A nanobody against an archaeal nuclease domain

The surface that the binder came to cover was a set of strands bordered by helix and loops. It belonged to an archaeal protein containing a Phage-Barnase-EndoU-ColicinE5/D-RelE like nuclease 3 domain.

Target: MDIVFEINDRRGKKIFLTNKQEKHIITRHSDVKLENVRETIIDPLIIKKDKLDDDLNYYYKYDKIKKEYLLVVVKYLNGKGFILTSFYIKNIRK

Starting nanobody: QVQLVESGGGLVQAEGSLRLSCLVSGDVSDLEIVGWYRQAPGKQREFVARIFGDGEPKYADSVRGRFTISKDNSKKTLYLQMGSLQPEDTAVYYCRLLHSPFYWGQGTQVTVSS

The two are predicted to dock like this:
Amino acid sequence: MDIVFEINDRRGKKIFLTNKQEKHIITRHSDVKLENVRETIIDPLIIKKDKLDDDLNYYYKYDKIKKEYLLVVVKYLNGKGFILTSFYIKNIRK
Amino acid sequence: QVQLVESGGGLVQAEGSLRLSCLVSGDVSDLEIVGWYRQAPGKQREFVARIFGDGEPKYADSVRGRFTISKDNSKKTLYLQMGSLQPEDTAVYYCRLLHSPFYWGQGTQVTVSS
Repeated sequence: MDIVFEINDRRGKKIFLTNKQEKHIITRHSDVKLENVRETIIDPLIIKKDKLDDDLNYYYKYDKIKKEYLLVVVKYLNGKGFILTSFYIKNIRK
Repeated sequence: QVQLVESGGGLVQAEGSLRLSCLVSGDVSDLEIVGWYRQAPGKQREFVARIFGDGEPKYADSVRGRFTISKDNSKKTLYLQMGSLQPEDTAVYYCRLLHSPFYWGQGTQVTVSS
């Protein structure tokens, strides 16, 4: 119920970050800035669908300072997206 | 480099139980997005169970109520407690970090006899 932000993906579907998931990200991945999470959804380098779990999409954007990719994991359910987690990763999944 | 080593498989009679373990080592900060998958002979690999962060686990309908996924972040170990096993559960079981699709372990064989 408590929404930190809401943005449209490139297809116009609404993607939400809840207060619970914000706390999870900040607590577990303190180097992740929410501004960068938002920018990764708006202007991703690539979006990959999980091969085995159809409701999961992986948004990637390169961070030139960290020399890593910000990964944002989005679960789509009934036409809406929910950010599950975000963290930096050295390599994009194939 | 990330390495996944599954263990705990074996031969068990129907209605029996097994506990699978998956030790994760290498360049991994946390067991954030983890799951178990299985592949029976002649079939495609299928989803069994997953955990996202501190969220509730998700299970395939075929194993709901019989299997329990858990993790220990301090030991970087993922577990699958399998109860009420049936012959249809016979498969090679794989653990997976969902953000590392190139990295599957070799799996652990579970064989359930009637």

Every structure and effect here was predicted by a model, and none was tested experimentally. Numbering ran sequentially along each chain, without an antibody scheme. Each candidate made replacements in the template, the best nanobody so far. The first template had no reliably modeled position on the target.

1. We begin in CDR3, with R to I at position 96 and F to V at position 102, which appeared to impair predicted binding. A positive charge and an aromatic ring gave way to branched hydrocarbons. Neither design docked convincingly, so contacts offered no explanation.

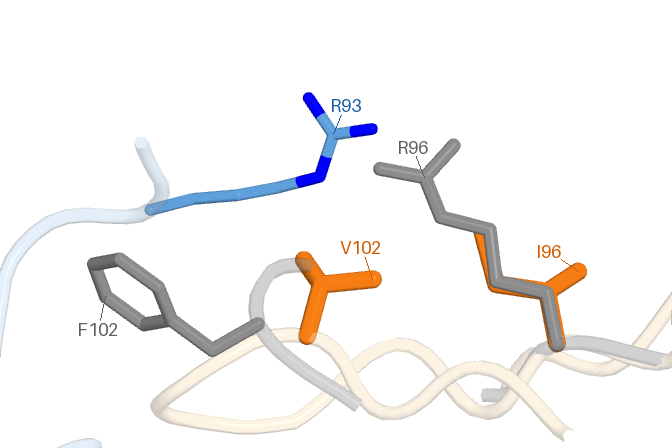
R to I at 96 and F to V at 102 near target R93, with the old binder laid onto the new pose (old side chains gray, new orange, target blue). In every panel, a dashed line is a polar contact in that particular model; the description keeps to bonds found in a majority of the models.

2. With R to V at position 96 and H to Q at position 99, the binder was predicted to grip the target worse. This CDR3 pair again removed the arginine's charge, and the placement stayed too uncertain to interpret.

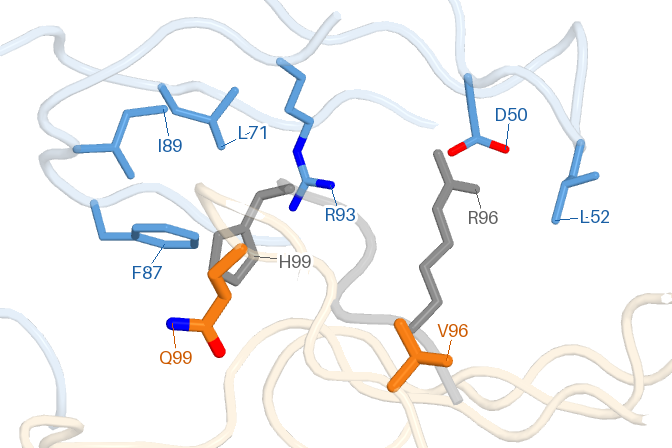
R to V at 96 and H to Q at 99, with target D50, F87 and R93.

3. E to L at position 32 and L to W at position 98, placed in the template, shifted modeled binding unfavorably. Trading a CDR1 acid for hydrocarbon while enlarging a CDR3 side chain yielded no dependable complex.

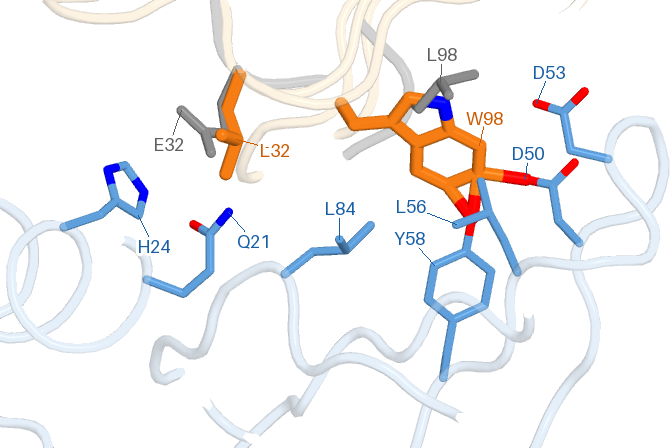
E to L at 32 and L to W at 98, with target H24, Y58 and L84.

4. D to T at position 30 with L to E at position 98 was likely detrimental to predicted binding. CDR1 lost a negative charge and CDR3 gained one, but the docking remained unresolved.

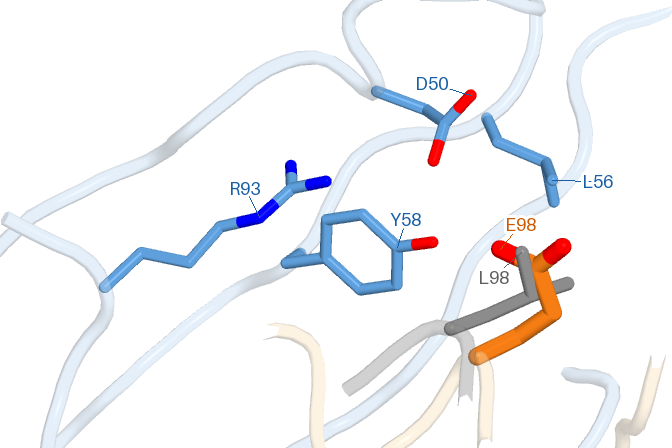
L to E at 98, with target D50, Y58 and R93.

5. Modeled next were R to Y at position 96, L to N at position 98 and P to I at position 101, which appeared to weaken binding. These changed CDR3's charge, polarity and backbone freedom at once, leaving no trustworthy contacts to read.

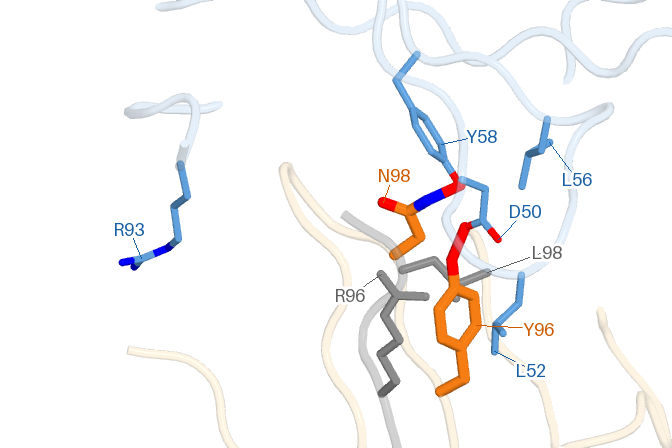
R to Y at 96 and L to N at 98, with target D50, L52 and Y58.

6. Given R to H at position 96 and H to Y at position 99, the binder gripped about the same in the prediction, and the template stayed. A tie between two uncertainly placed designs said little about either CDR3 residue.

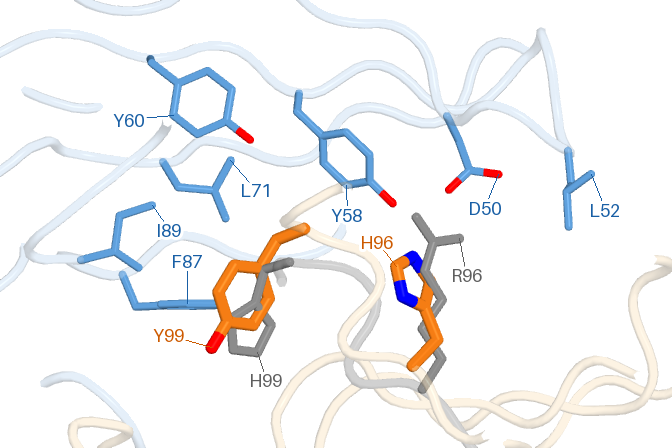
R to H at 96 and H to Y at 99, with target D50, Y60 and F87.

7. I to V at position 33, L to S at position 98 and F to T at position 102 left computed binding about where it was. These smaller side chains in CDR1 and CDR3 did not settle the docking, and none was kept.

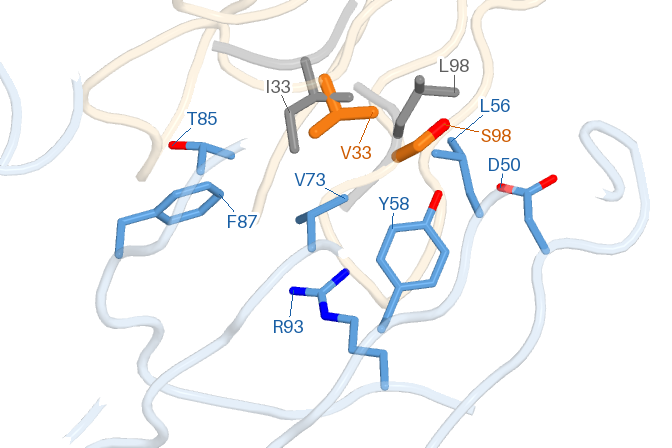
I to V at 33 and L to S at 98, with target Y58, V73 and F87.

8. D to E at position 30 with L to I at position 98 was likely highly beneficial to predicted binding, and became the template. A credible complex emerged. In CDR1, E30 lay against the target's R28 and formed a salt bridge, while I98 in CDR3 rested on the target's Y58. Glutamate's longer reach and isoleucine's branching near the backbone may have improved the fit, though their shares could not be separated.

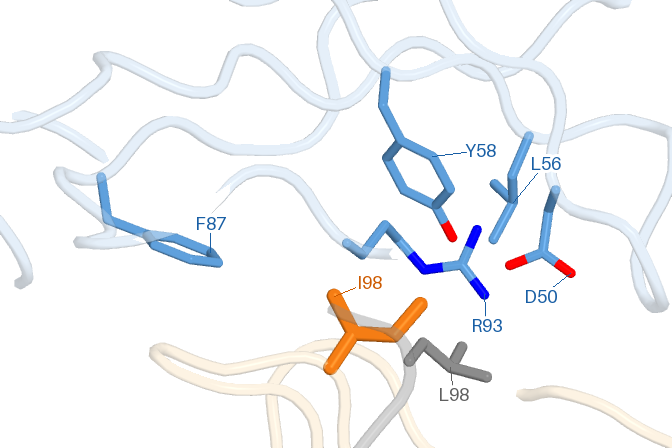
L to I at 98, with target L56, Y58 and F87.

9. Modeling D to T at position 54, R to K at position 96 and F to N at position 102 suggested severely impaired binding. In the template, D54 in CDR2 had no steady partner. R96 paired with the target's D50, despite lying near its positive R93, and F102 nestled among the target's Y58, L71, I89 and R93. The candidate no longer docked reliably, perhaps because a small amide could not fill that largely hydrophobic site.

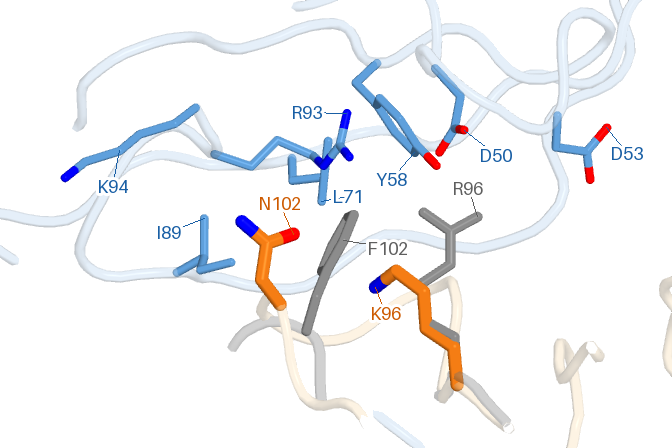
R to K at 96 and F to N at 102, with target D50, Y58, L71 and R93.

10. With I to V at position 98 and F to L at position 102, the predicted grip was far worse. V98 only grazed the target's Y58, and L102 kept just R93 of the ring's partners. The binder's S100 also lost its hold on the target's F87, I89 and Y88 backbone. Hydrophobic character apparently was insufficient without the right size and shape.

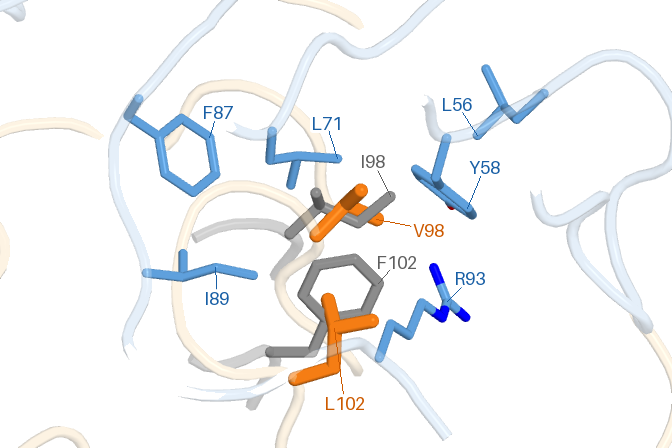
I to V at 98 and F to L at 102, with target Y58, L71, I89 and R93.

11. K to A at position 58 and H to S at position 99 moved modeled binding sharply for the worse. The binder's K58, in CDR2, had formed salt bridges with the target's acidic loop of D53, D54 and D55, and alanine made no lasting contact. Position 99 brushed the target's F87 and I89 either way, making the lost charge the likelier cause.

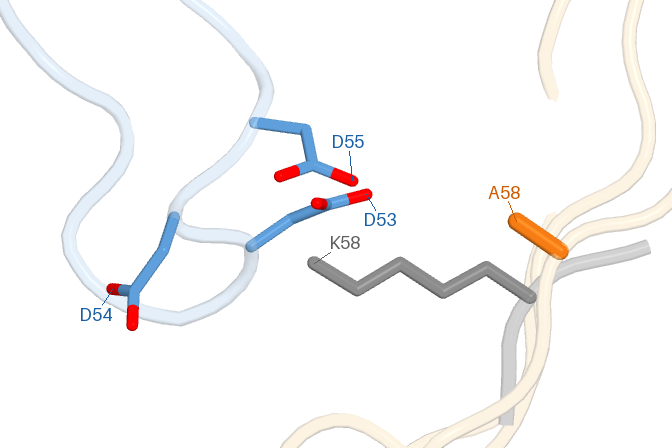
K to A at 58, with target D53, D54 and D55.

12. F to Y at position 52 with K to G at position 58, both in CDR2, was likely very detrimental to predicted binding. F52 had touched the target's Q21 and L84. Tyrosine kept L84, reached L56 and K75, and hydrogen-bonded to D53. Glycine, however, gave up the salt bridges to the acidic loop, and CDR1 lost some packing. Tyrosine's own worth remained unknown.

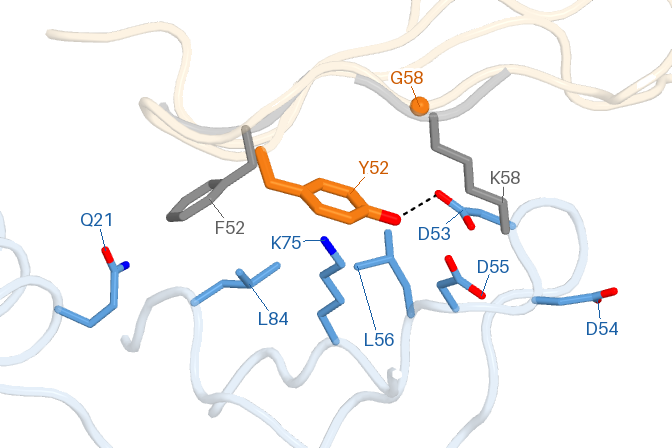
F to Y at 52 and K to G at 58, with target D53, D55, K75 and L84.

13. The model then assessed S to E at position 29 and P to G at position 101, which appeared to enhance binding and were carried forward. Serine had lacked a steady partner, whereas E29 gave CDR1 another salt bridge to the target's R28. Position 101 stayed marginal. The binder's E30 lost packing against R28 and E32 left the target's T85, but F52 gained the target's L56 and K75, and I98 its F87. The added charge or a more flexible CDR3 could have been responsible.

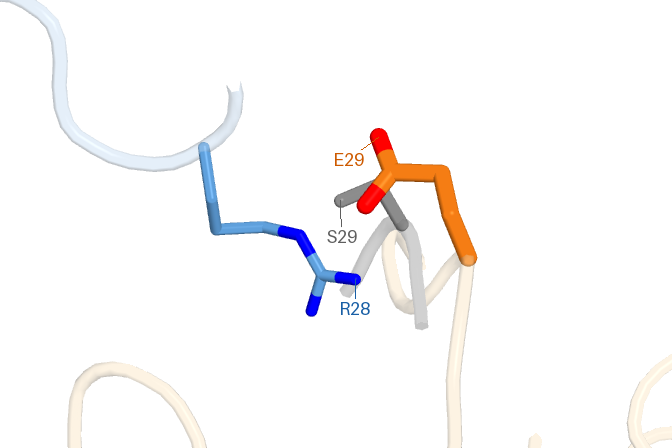
S to E at 29, with target R28.

14. Carrying E to D at position 30, R to I at position 50 and H to N at position 99, the binder was expected to grip far worse. R50 in CDR2 had paired with the target's D53 and D55, which uncharged isoleucine could not do. D30 still bridged to the target's R28, although the binder's E29 no longer did, and N99 made only faint contact. Losing the arginine was the most plausible cost.

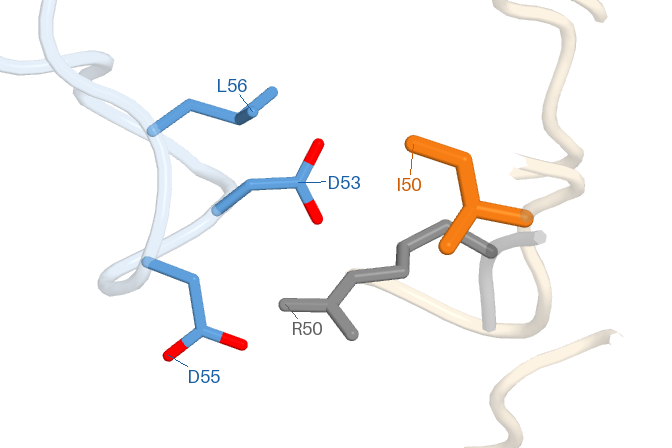
R to I at 50, with target D53, D55 and L56.

15. R to L at position 50 and F to L at position 102 shifted computed binding very unfavorably. L50 met the target's K75 instead of the acidic loop, and L102 retained only Y58. The whole binder shifted, and its K58 parted from the target's D55. Both the charged and the aromatic anchor seemed to have loosened.

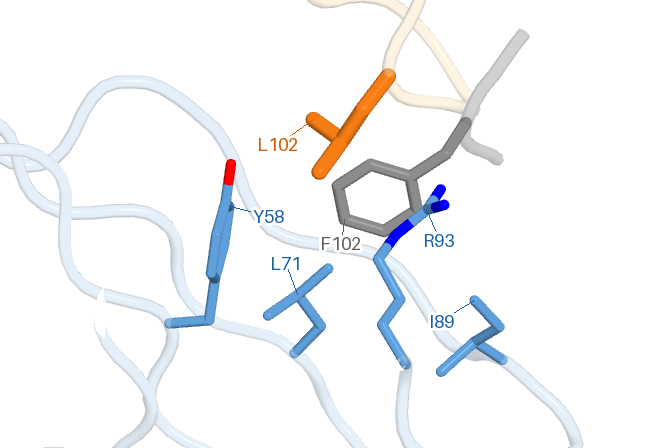
F to L at 102, with target Y58, L71, I89 and R93.

16. E to T at position 32, S to M at position 100 and G to F at position 101 were likely very harmful to predicted binding. T32 touched the target's H24 as glutamate had, M100 pressed more closely against its H29 and F87, and F101 merely skimmed the surface. These contacts did not explain the loss.

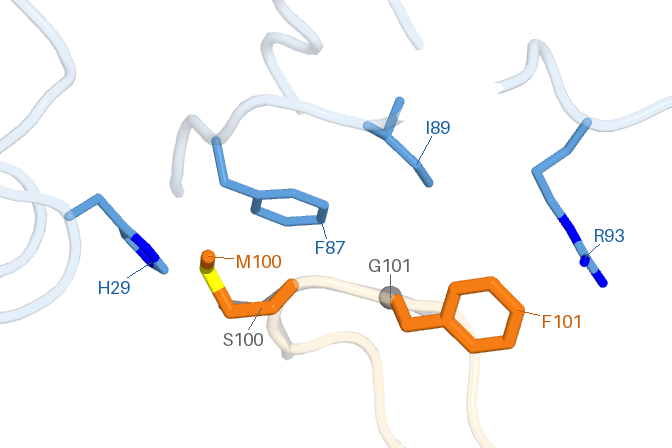
S to M at 100 and G to F at 101, with target H29, F87 and I89.

17. When modeled, E to D at position 29 and S to G at position 100 appeared to leave binding essentially unaffected, and neither was kept. The shorter acid still paired with the target's R28, and position 100 remained peripheral. Charge seemed to matter more than length at position 29.

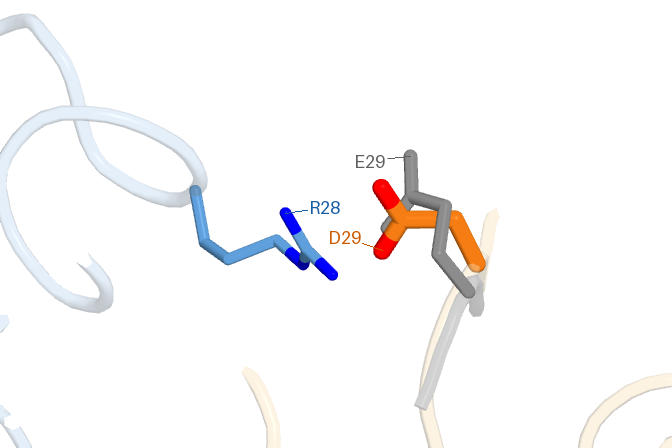
E to D at 29, with target R28.

18. With G to I at position 53, P to I at position 57 and H to S at position 99, the binder was predicted to grip better, and all were kept. Where glycine had made no steady contact, I53 in CDR2 leaned on the target's H24 and L84. I57 stayed unengaged, and S99 just brushed the target's F87. The binder's E32 regained the target's T85, while its D54 lost a salt bridge to K20. The new hydrophobic contact plausibly helped, though it was never tested alone.

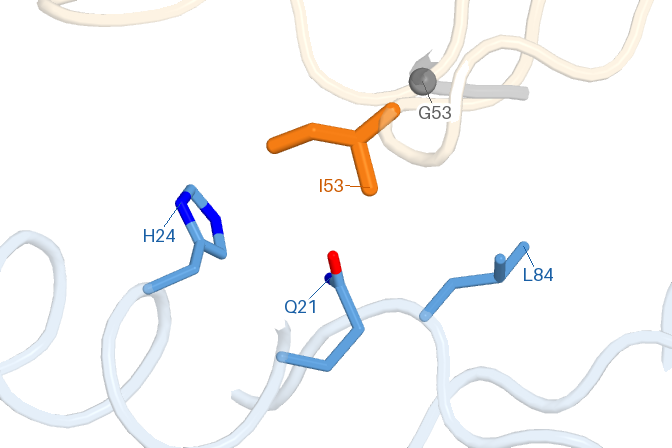
G to I at 53, with target Q21, H24 and L84.

That candidate was the best overall, with a confidently modeled interface and far better predicted binding than the start. It combined the replacements of candidates 8, 13 and 18.

Final nanobody: QVQLVESGGGLVQAEGSLRLSCLVSGDVEELEIVGWYRQAPGKQREFVARIFIDGEIKYADSVRGRFTISKDNSKKTLYLQMGSLQPEDTAVYYCRLISSGFYWGQGTQVTVSS

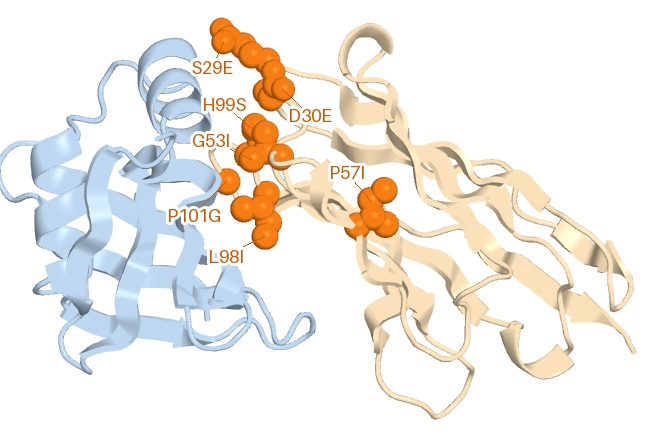
The final complex, with the target pale blue, the binder pale orange and side chains differing from the start as orange spheres.

So what did this target want? The predictions favored hydrophobic side chains over its strands: binder F102 against Y58, L71 and I89, I98 against Y58 and F87, and I33, F52 and I53 around L84. Framework Y37, R45 and W104 covered the target's L52.

Around these, they favored complementary charges. Binder R50 and K58 faced the target's acidic D53 to D55 loop, and R96 faced its D50. Binder acids at 30, 54 and 56 met the target's R28 and K75, while E32 hydrogen-bonded to its H24, H29 and T85.

Although replacements always came in groups, the predictions argued against removing the positive charge at 50 or 58, shrinking the side chains at 98 and 102, or adding bulk at 100 and 101 while giving up E32.